Biochemist: The site on this ABM domain-containing protein sets an acidic strand beside a helical patch of alanine and proline. How can a nanobody satisfy charges, exposed backbone and a nonpolar surface at once?

The target is: MEEHFVWVTTRRLRPGTLEEFERAWRPATYPQGLLRSYAYWSDDGQEVTGVSFWTSREACDAWRGSEPEAQRRAAMAPYVVEEREGFYRGRELAAPQR

The starting nanobody is: EVQLVESGGGLVQPGGSLTLSCAASGFPVSLSIVAWYRQAPGKKRELVAGILPDGTKLYADSVKGRFTISRDNAKNSVYLQMNSLRAEDTAVYYCAAVKYYHDPNIRRYYWGQGTLVTVSS

Predicted starting complex, target first:
Amino acid sequence: MEEHFVWVTTRRLRPGTLEEFERAWRPATYPQGLLRSYAYWSDDGQEVTGVSFWTSREACDAWRGSEPEAQRRAAMAPYVVEEREGFYRGRELAAPQR
Amino acid sequence: EVQLVESGGGLVQPGGSLTLSCAASGFPVSLSIVAWYRQAPGKKRELVAGILPDGTKLYADSVKGRFTISRDNAKNSVYLQMNSLRAEDTAVYYCAAVKYYHDPNIRRYYWGQGTLVTVSS
Repeated sequence: MEEHFVWVTTRRLRPGTLEEFERAWRPATYPQGLLRSYAYWSDDGQEVTGVSFWTSREACDAWRGSEPEAQRRAAMAPYVVEEREGFYRGRELAAPQR
Repeated sequence: EVQLVESGGGLVQPGGSLTLSCAASGFPVSLSIVAWYRQAPGKKRELVAGILPDGTKLYADSVKGRFTISRDNAKNSVYLQMNSLRAEDTAVYYCAAVKYYHDPNIRRYYWGQGTLVTVSS
């Protein structure tokens, strides 16, 4: 029954900039309401997806509008050609055990 | 087609002033985030100043009080007034814009070719 709010970002990078991007992408602080976050890279390193799980939309929206997040986006911008984001409701699926 | 063309770079002495211009075409500057970035040799490209559609202005700490960003919607242009220039301000300055599609969840970044500012005695 535990359902959470999910924020997904996908960014297409300028070729050869994955290392620089990853350093800019790493958050300095972890906001209230963040439960987990994951990062995925395409095989060629030119596309990066972040998935973050939140206690609520309100907590995620507060972070997305915060100054630390704005600074992080500004630091990533030189390496990003295009980005897209999506918002979902979801829950963790467990492997069957009984 | 989105284009950004910077101009106004040059050689200036420490303490001097310079105005950079960014002429945009293919989108209205009033509806986008437009920003100035700079990159010195061997360094990362960094934010200098930005202006949001609602007119909110953002500045890097290193330039607060010395640089002013402004927008002229009739000329579809954004300007960076740089005062009290220092040697550390030497860099290539880039105009950048974030264009939103009809879907507000999709953003594309556009960059000009850059204009060189050299602050030297």

Structural biologist: We can compare variants with the best design so far, the parent. All structures and outcomes here come from computed models of the interface, not from measurement. Numbering runs sequentially along each chain, without an antibody scheme.

Biochemist: What happens with Y to R at position 101 and Y to A at position 109, in the binder's CDR3?

Structural biologist: The pair is expected to reduce affinity greatly. In the parent, Y101 only grazes target E82, whereas Y109 rests against target A77, V80 and E83 and hydrogen bonds with E83 and the V81 backbone. The variant cannot be placed reliably, but losing the ring at 109 seems the likelier cause.

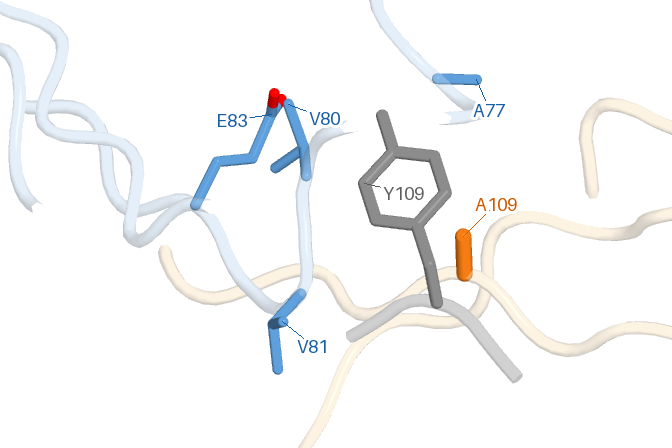
Y to A at binder position 109 with target A77, V80, V81 and E83, showing the old side chain in gray, the new in orange and the target in blue. Dashes in these pictures mark polar contacts in a single prediction; the text counts only contacts that most of the models share.

Biochemist: And L to Y at position 52, in CDR2?

Structural biologist: That is expected to enhance affinity, and it becomes the parent. L52 has no stable contact, while Y52 brushes target A70. Binder Y37 also gains packing against target A74, and binder L58 against target E67 and A70, so the ring may help seat the nanobody on the helix.

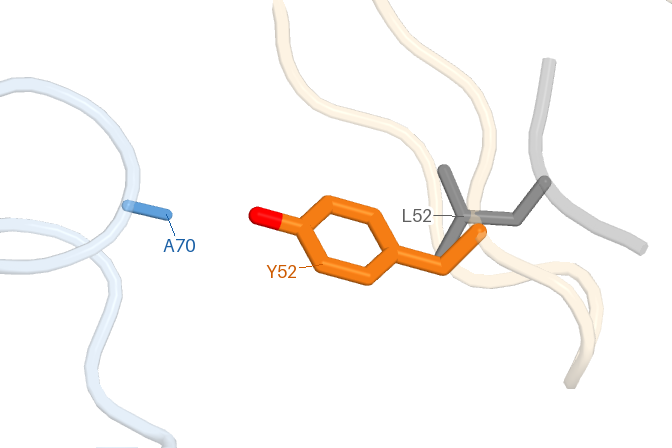
L to Y at binder position 52, with target A70.

Biochemist: What about R to K at position 107, in CDR3?

Structural biologist: Affinity is expected to fall. Lysine keeps the backbone hydrogen bond and packing with target E83, but loses arginine's salt bridges to E83 and E85 and its packing against E85. The broad guanidinium group probably spans these carboxylates better.

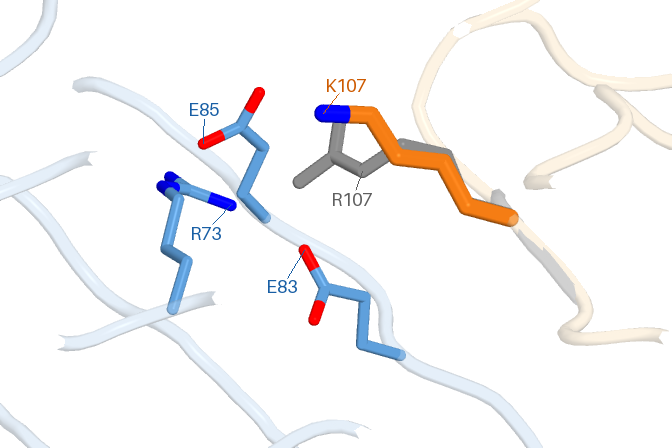
R to K at binder position 107, with target R73, E83 and E85.

Biochemist: Suppose CDR3 takes N to D at position 105 and Y to N at position 109.

Structural biologist: A large loss of affinity is predicted. The parent's N105 pairs its backbone with target E85, and Y109 covers a nonpolar patch that the small, polar asparagine would probably suit poorly. No dependable complex emerges, and this trial cannot separate the substitutions.

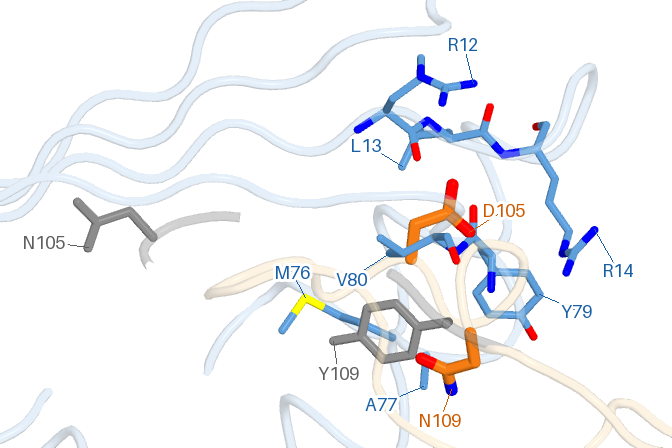
Y to N at binder position 109 and N to D at 105, overlaid on the parent's pose, with target residues including R14, A77 and V80.

Biochemist: How about L to Y at position 58, in CDR2, with Y to H at position 109?

Structural biologist: Together they are expected to reduce affinity sharply. L58 lies against target E67, A70 and Q71, where tyrosine may fit badly, while histidine offers a smaller, more polar ring than Y109. Either could matter, since the variant's placement is uncertain.

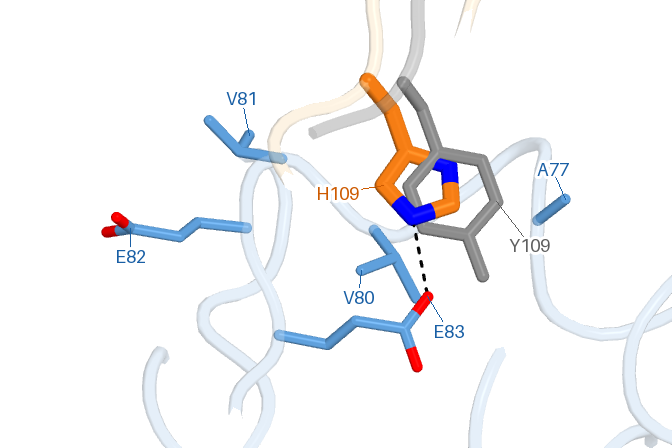
Y to H at binder position 109, with target A77 and V80 through E83.

Biochemist: What follows from R to D at position 107 and R to E at position 108?

Structural biologist: Predicted affinity drops steeply. Binder R107 forms salt bridges with target E83 and E85, and binder R108 with target E82. The variant has no trustworthy bound arrangement, plausibly because its new carboxylates would repel the acidic strand.

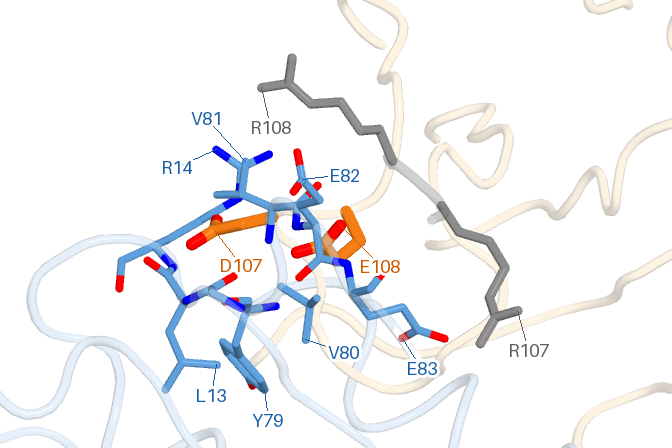
R to D at binder position 107 and R to E at 108, overlaid on the parent's pose, with target residues including R12, E82 and E83.

Biochemist: And Y to D at position 109 alone?

Structural biologist: This is expected to reduce affinity greatly, showing that a change at 109 is enough by itself. The new contacts are unresolved, but I infer that aspartate gives up the packing against target A77 and V80 while bringing negative charge near E83.

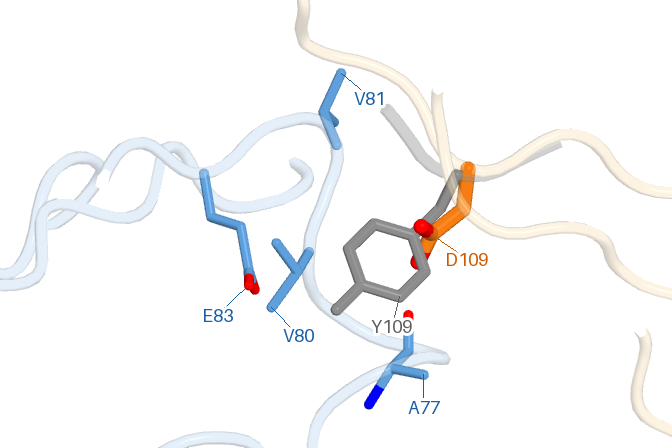
Y to D at binder position 109, overlaid on the parent's pose, with target A77, V80, V81 and E83.

Biochemist: What does I to K at position 106 do?

Structural biologist: It is expected to reduce affinity. Both side chains lie against target E82 and R84, and lysine even adds a salt bridge to E82, so the contacts don't explain the loss. Stripping water from a charge near target R84 may cost more than the bridge returns.

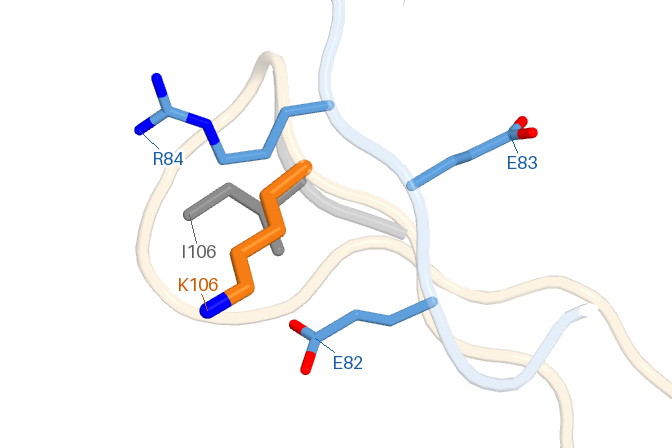
I to K at binder position 106, with target E82, E83 and R84.

Biochemist: Take L to I at position 58 together with R to K at position 107.

Structural biologist: Weaker binding is predicted. I58 only skims target E67 and A70 and loses leucine's contact with Q71. K107 keeps a salt bridge to target E83 here, but none to E85. Both substitutions may contribute.

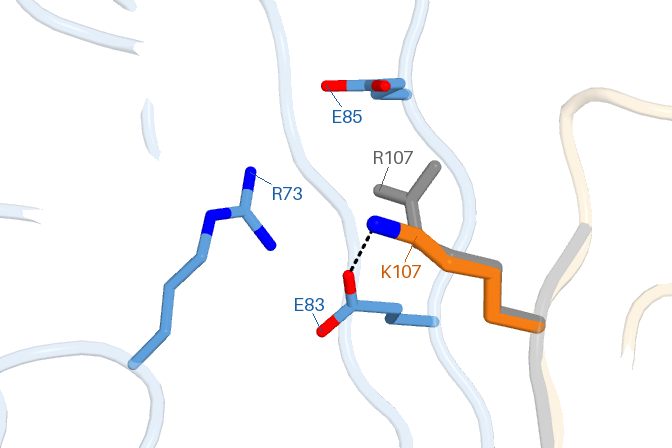
R to K at binder position 107, with target R73, E83 and E85.

Biochemist: What about S to N at position 32, in CDR1, with D to R at position 103, in CDR3?

Structural biologist: These are expected to enhance affinity greatly, and both enter the parent. Neither position steadily touches the target, before or after. Elsewhere, binder Y109 gains packing against target V81 and binder R108 no longer sits near target R12, but binder N105 loses its backbone pairing with target E85 and binder R107 nears the like-charged target R64. Those mixed shifts don't explain the gain. A more positive loop may suit the acidic strand, though neither substitution can be credited alone.

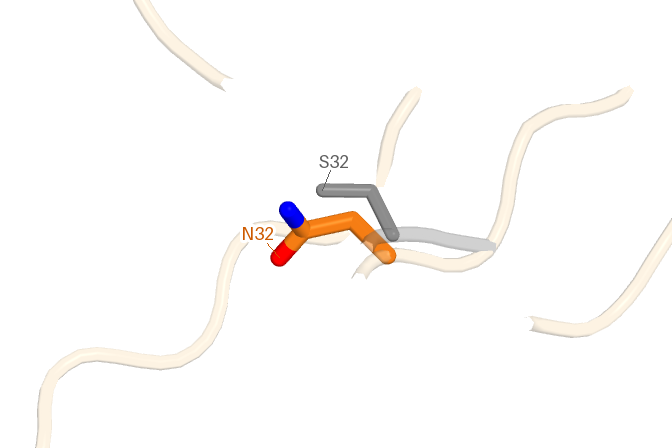
S to N at binder position 32, with no target residue near enough to draw.

Biochemist: And Y to E at position 52 with L to H at position 58?

Structural biologist: The combination is expected to reduce affinity. E52 loses tyrosine's light touch on target A70, and H58 merely grazes target E67 where leucine packs along the helix. The hydrogen bond from binder Y59's backbone to target Q71 also disappears, as does binder K64's salt bridge to target E67. These polar replacements seem to loosen that side of the interface.

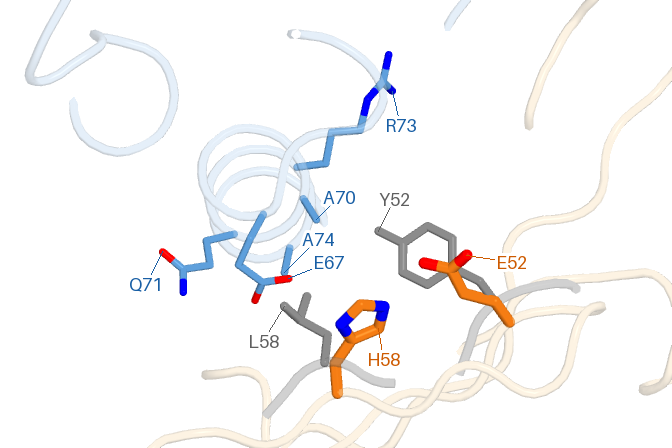
L to H at binder position 58 and Y to E at 52, with target residues including E67, A70 and Q71.

Biochemist: How does L to Y at position 58 fare with R to K at position 108?

Structural biologist: Much lower affinity is expected. Y58 packs against target E67 but loses A70 and Q71, and the bonds from binder Y59 and K64 again vanish. K108 touches target E82 without arginine's salt bridge. Disturbing helix and strand together may account for the size of the loss.

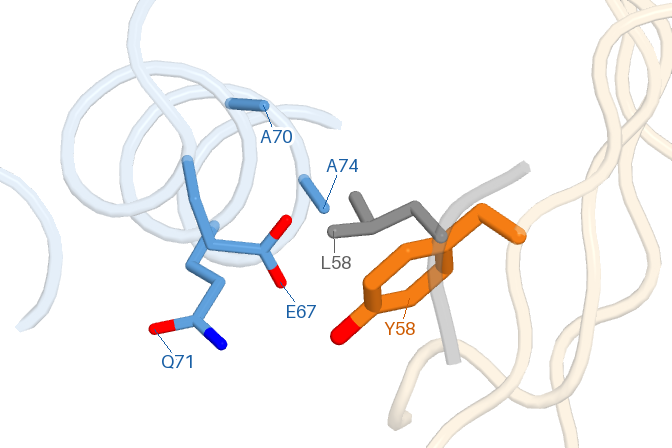
L to Y at binder position 58, with target E67, A70, Q71 and A74.

Biochemist: What of P to T at position 28, in CDR1?

Structural biologist: Predicted affinity is essentially unchanged, so the parent stays. Neither residue makes lasting contact with the target.

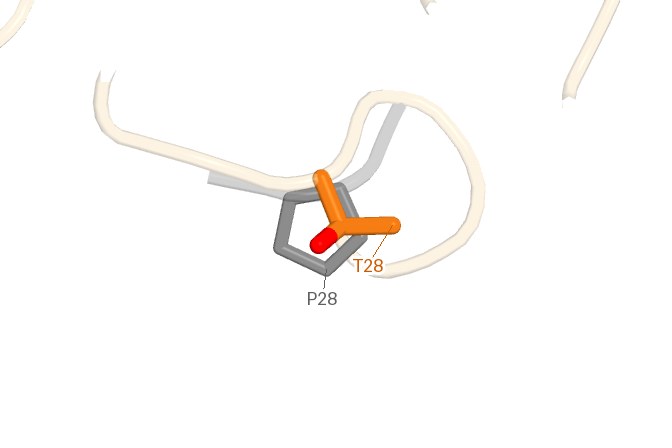
P to T at binder position 28, with no target residue in drawing range.

Biochemist: Consider H to P at position 102 and P to E at position 104.

Structural biologist: This pair is expected to enhance affinity, and both are carried forward. The contacts offer no explanation, since neither the old nor the new residues steadily engage the target. Moving the proline might favor a CDR3 shape that presents the following residues to the strand.

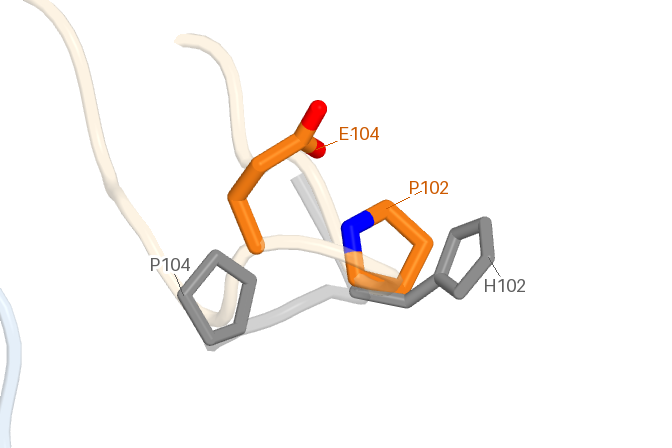
H to P at binder position 102 and P to E at 104, with no target residue close enough to show.

Biochemist: And N to H at position 105 with R to N at position 108?

Structural biologist: A reduction in affinity is expected. H105 replaces asparagine's hydrogen bond to the target E85 backbone with backbone pairing and packing there. N108, however, loses the salt bridge to target E82 and only brushes V81 and E82, while binder Y109 loses packing against target E83. I suspect the missing arginine, although it isn't isolated.

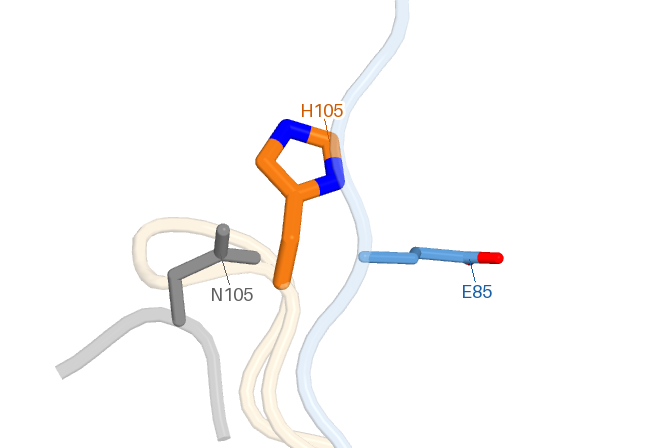
N to H at binder position 105, with target E85.

Biochemist: What about Y to F at position 52 with N to D at position 105?

Structural biologist: Affinity is expected to stay about level, and the parent is kept. F52 grazes target A70 as tyrosine does. D105 loses the hydrogen bond to the target E85 backbone and only skims R84 and E85. Neither that bond nor the hydroxyl at 52 appears essential.

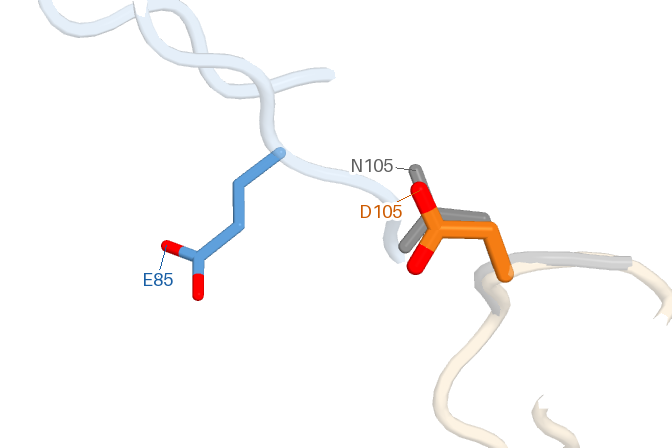
N to D at binder position 105, with target E85.

Biochemist: And N to D at position 105 with Y to F at position 109?

Structural biologist: Little change in affinity is predicted, so the parent stands. D105 again gives up its hydrogen bond. F109 loses tyrosine's hydrogen bond to target E83, but keeps the packing and the backbone pairing with V81, and adds packing against V81 and E82. The ring apparently matters more than its hydroxyl. This also points to N109 as the problem in the earlier trial pairing it with D105, though the parent differs.

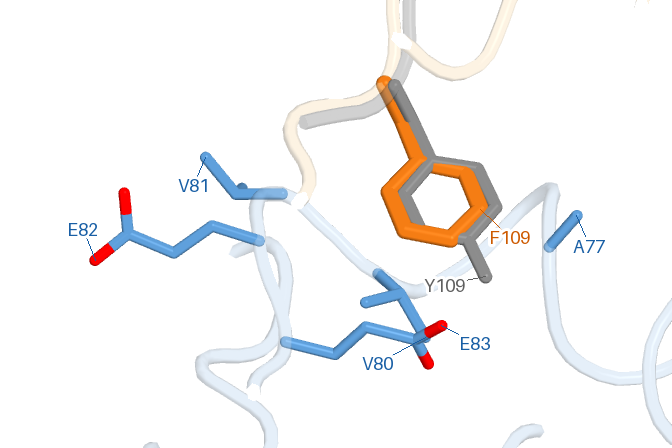
Y to F at binder position 109, with target A77 and V80 through E83.

Biochemist: Which design ranks highest overall?

Structural biologist: The one carrying N32, Y52, P102, R103 and E104. Its interface is modelled with confidence, and it is expected to bind far more strongly than the start.

Its sequence is: EVQLVESGGGLVQPGGSLTLSCAASGFPVSLNIVAWYRQAPGKKRELVAGIYPDGTKLYADSVKGRFTISRDNAKNSVYLQMNSLRAEDTAVYYCAAVKYYPRENIRRYYWGQGTLVTVSS

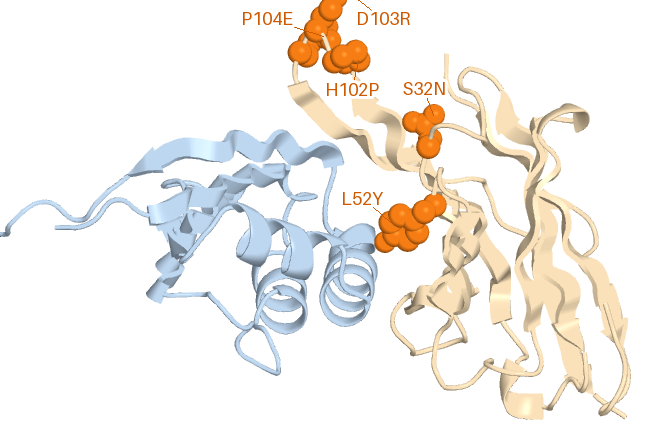
The whole final complex, with the target pale blue, the binder pale orange and side chains that differ from the start as orange spheres.

Biochemist: So what does this target want from a binder?

Structural biologist: The predictions favor a CDR3 that pairs its backbone with the target strand. They prefer tyrosine or phenylalanine at binder 109 against target A77 and V80, arginines at binder 107 and 108 facing target E85 and E82, and isoleucine over lysine at binder 106. Along the helical surface, they favor binder L58 against target E67, A70 and Q71, and an aromatic ring at binder 52. The binder's framework residues Y37, R45, L47 and W111 cover target A74 and P78, though no trial varies them. Loop residues outside the contact surface also count, with N32 and R103 favored as a pair, as are P102 and E104.

The predictions disfavor small or polar replacements at binder 109, lysine at 107 and an acidic pair at 107 and 108. Replacing binder L58 or R108 also looks risky, although that evidence comes only from combined substitutions.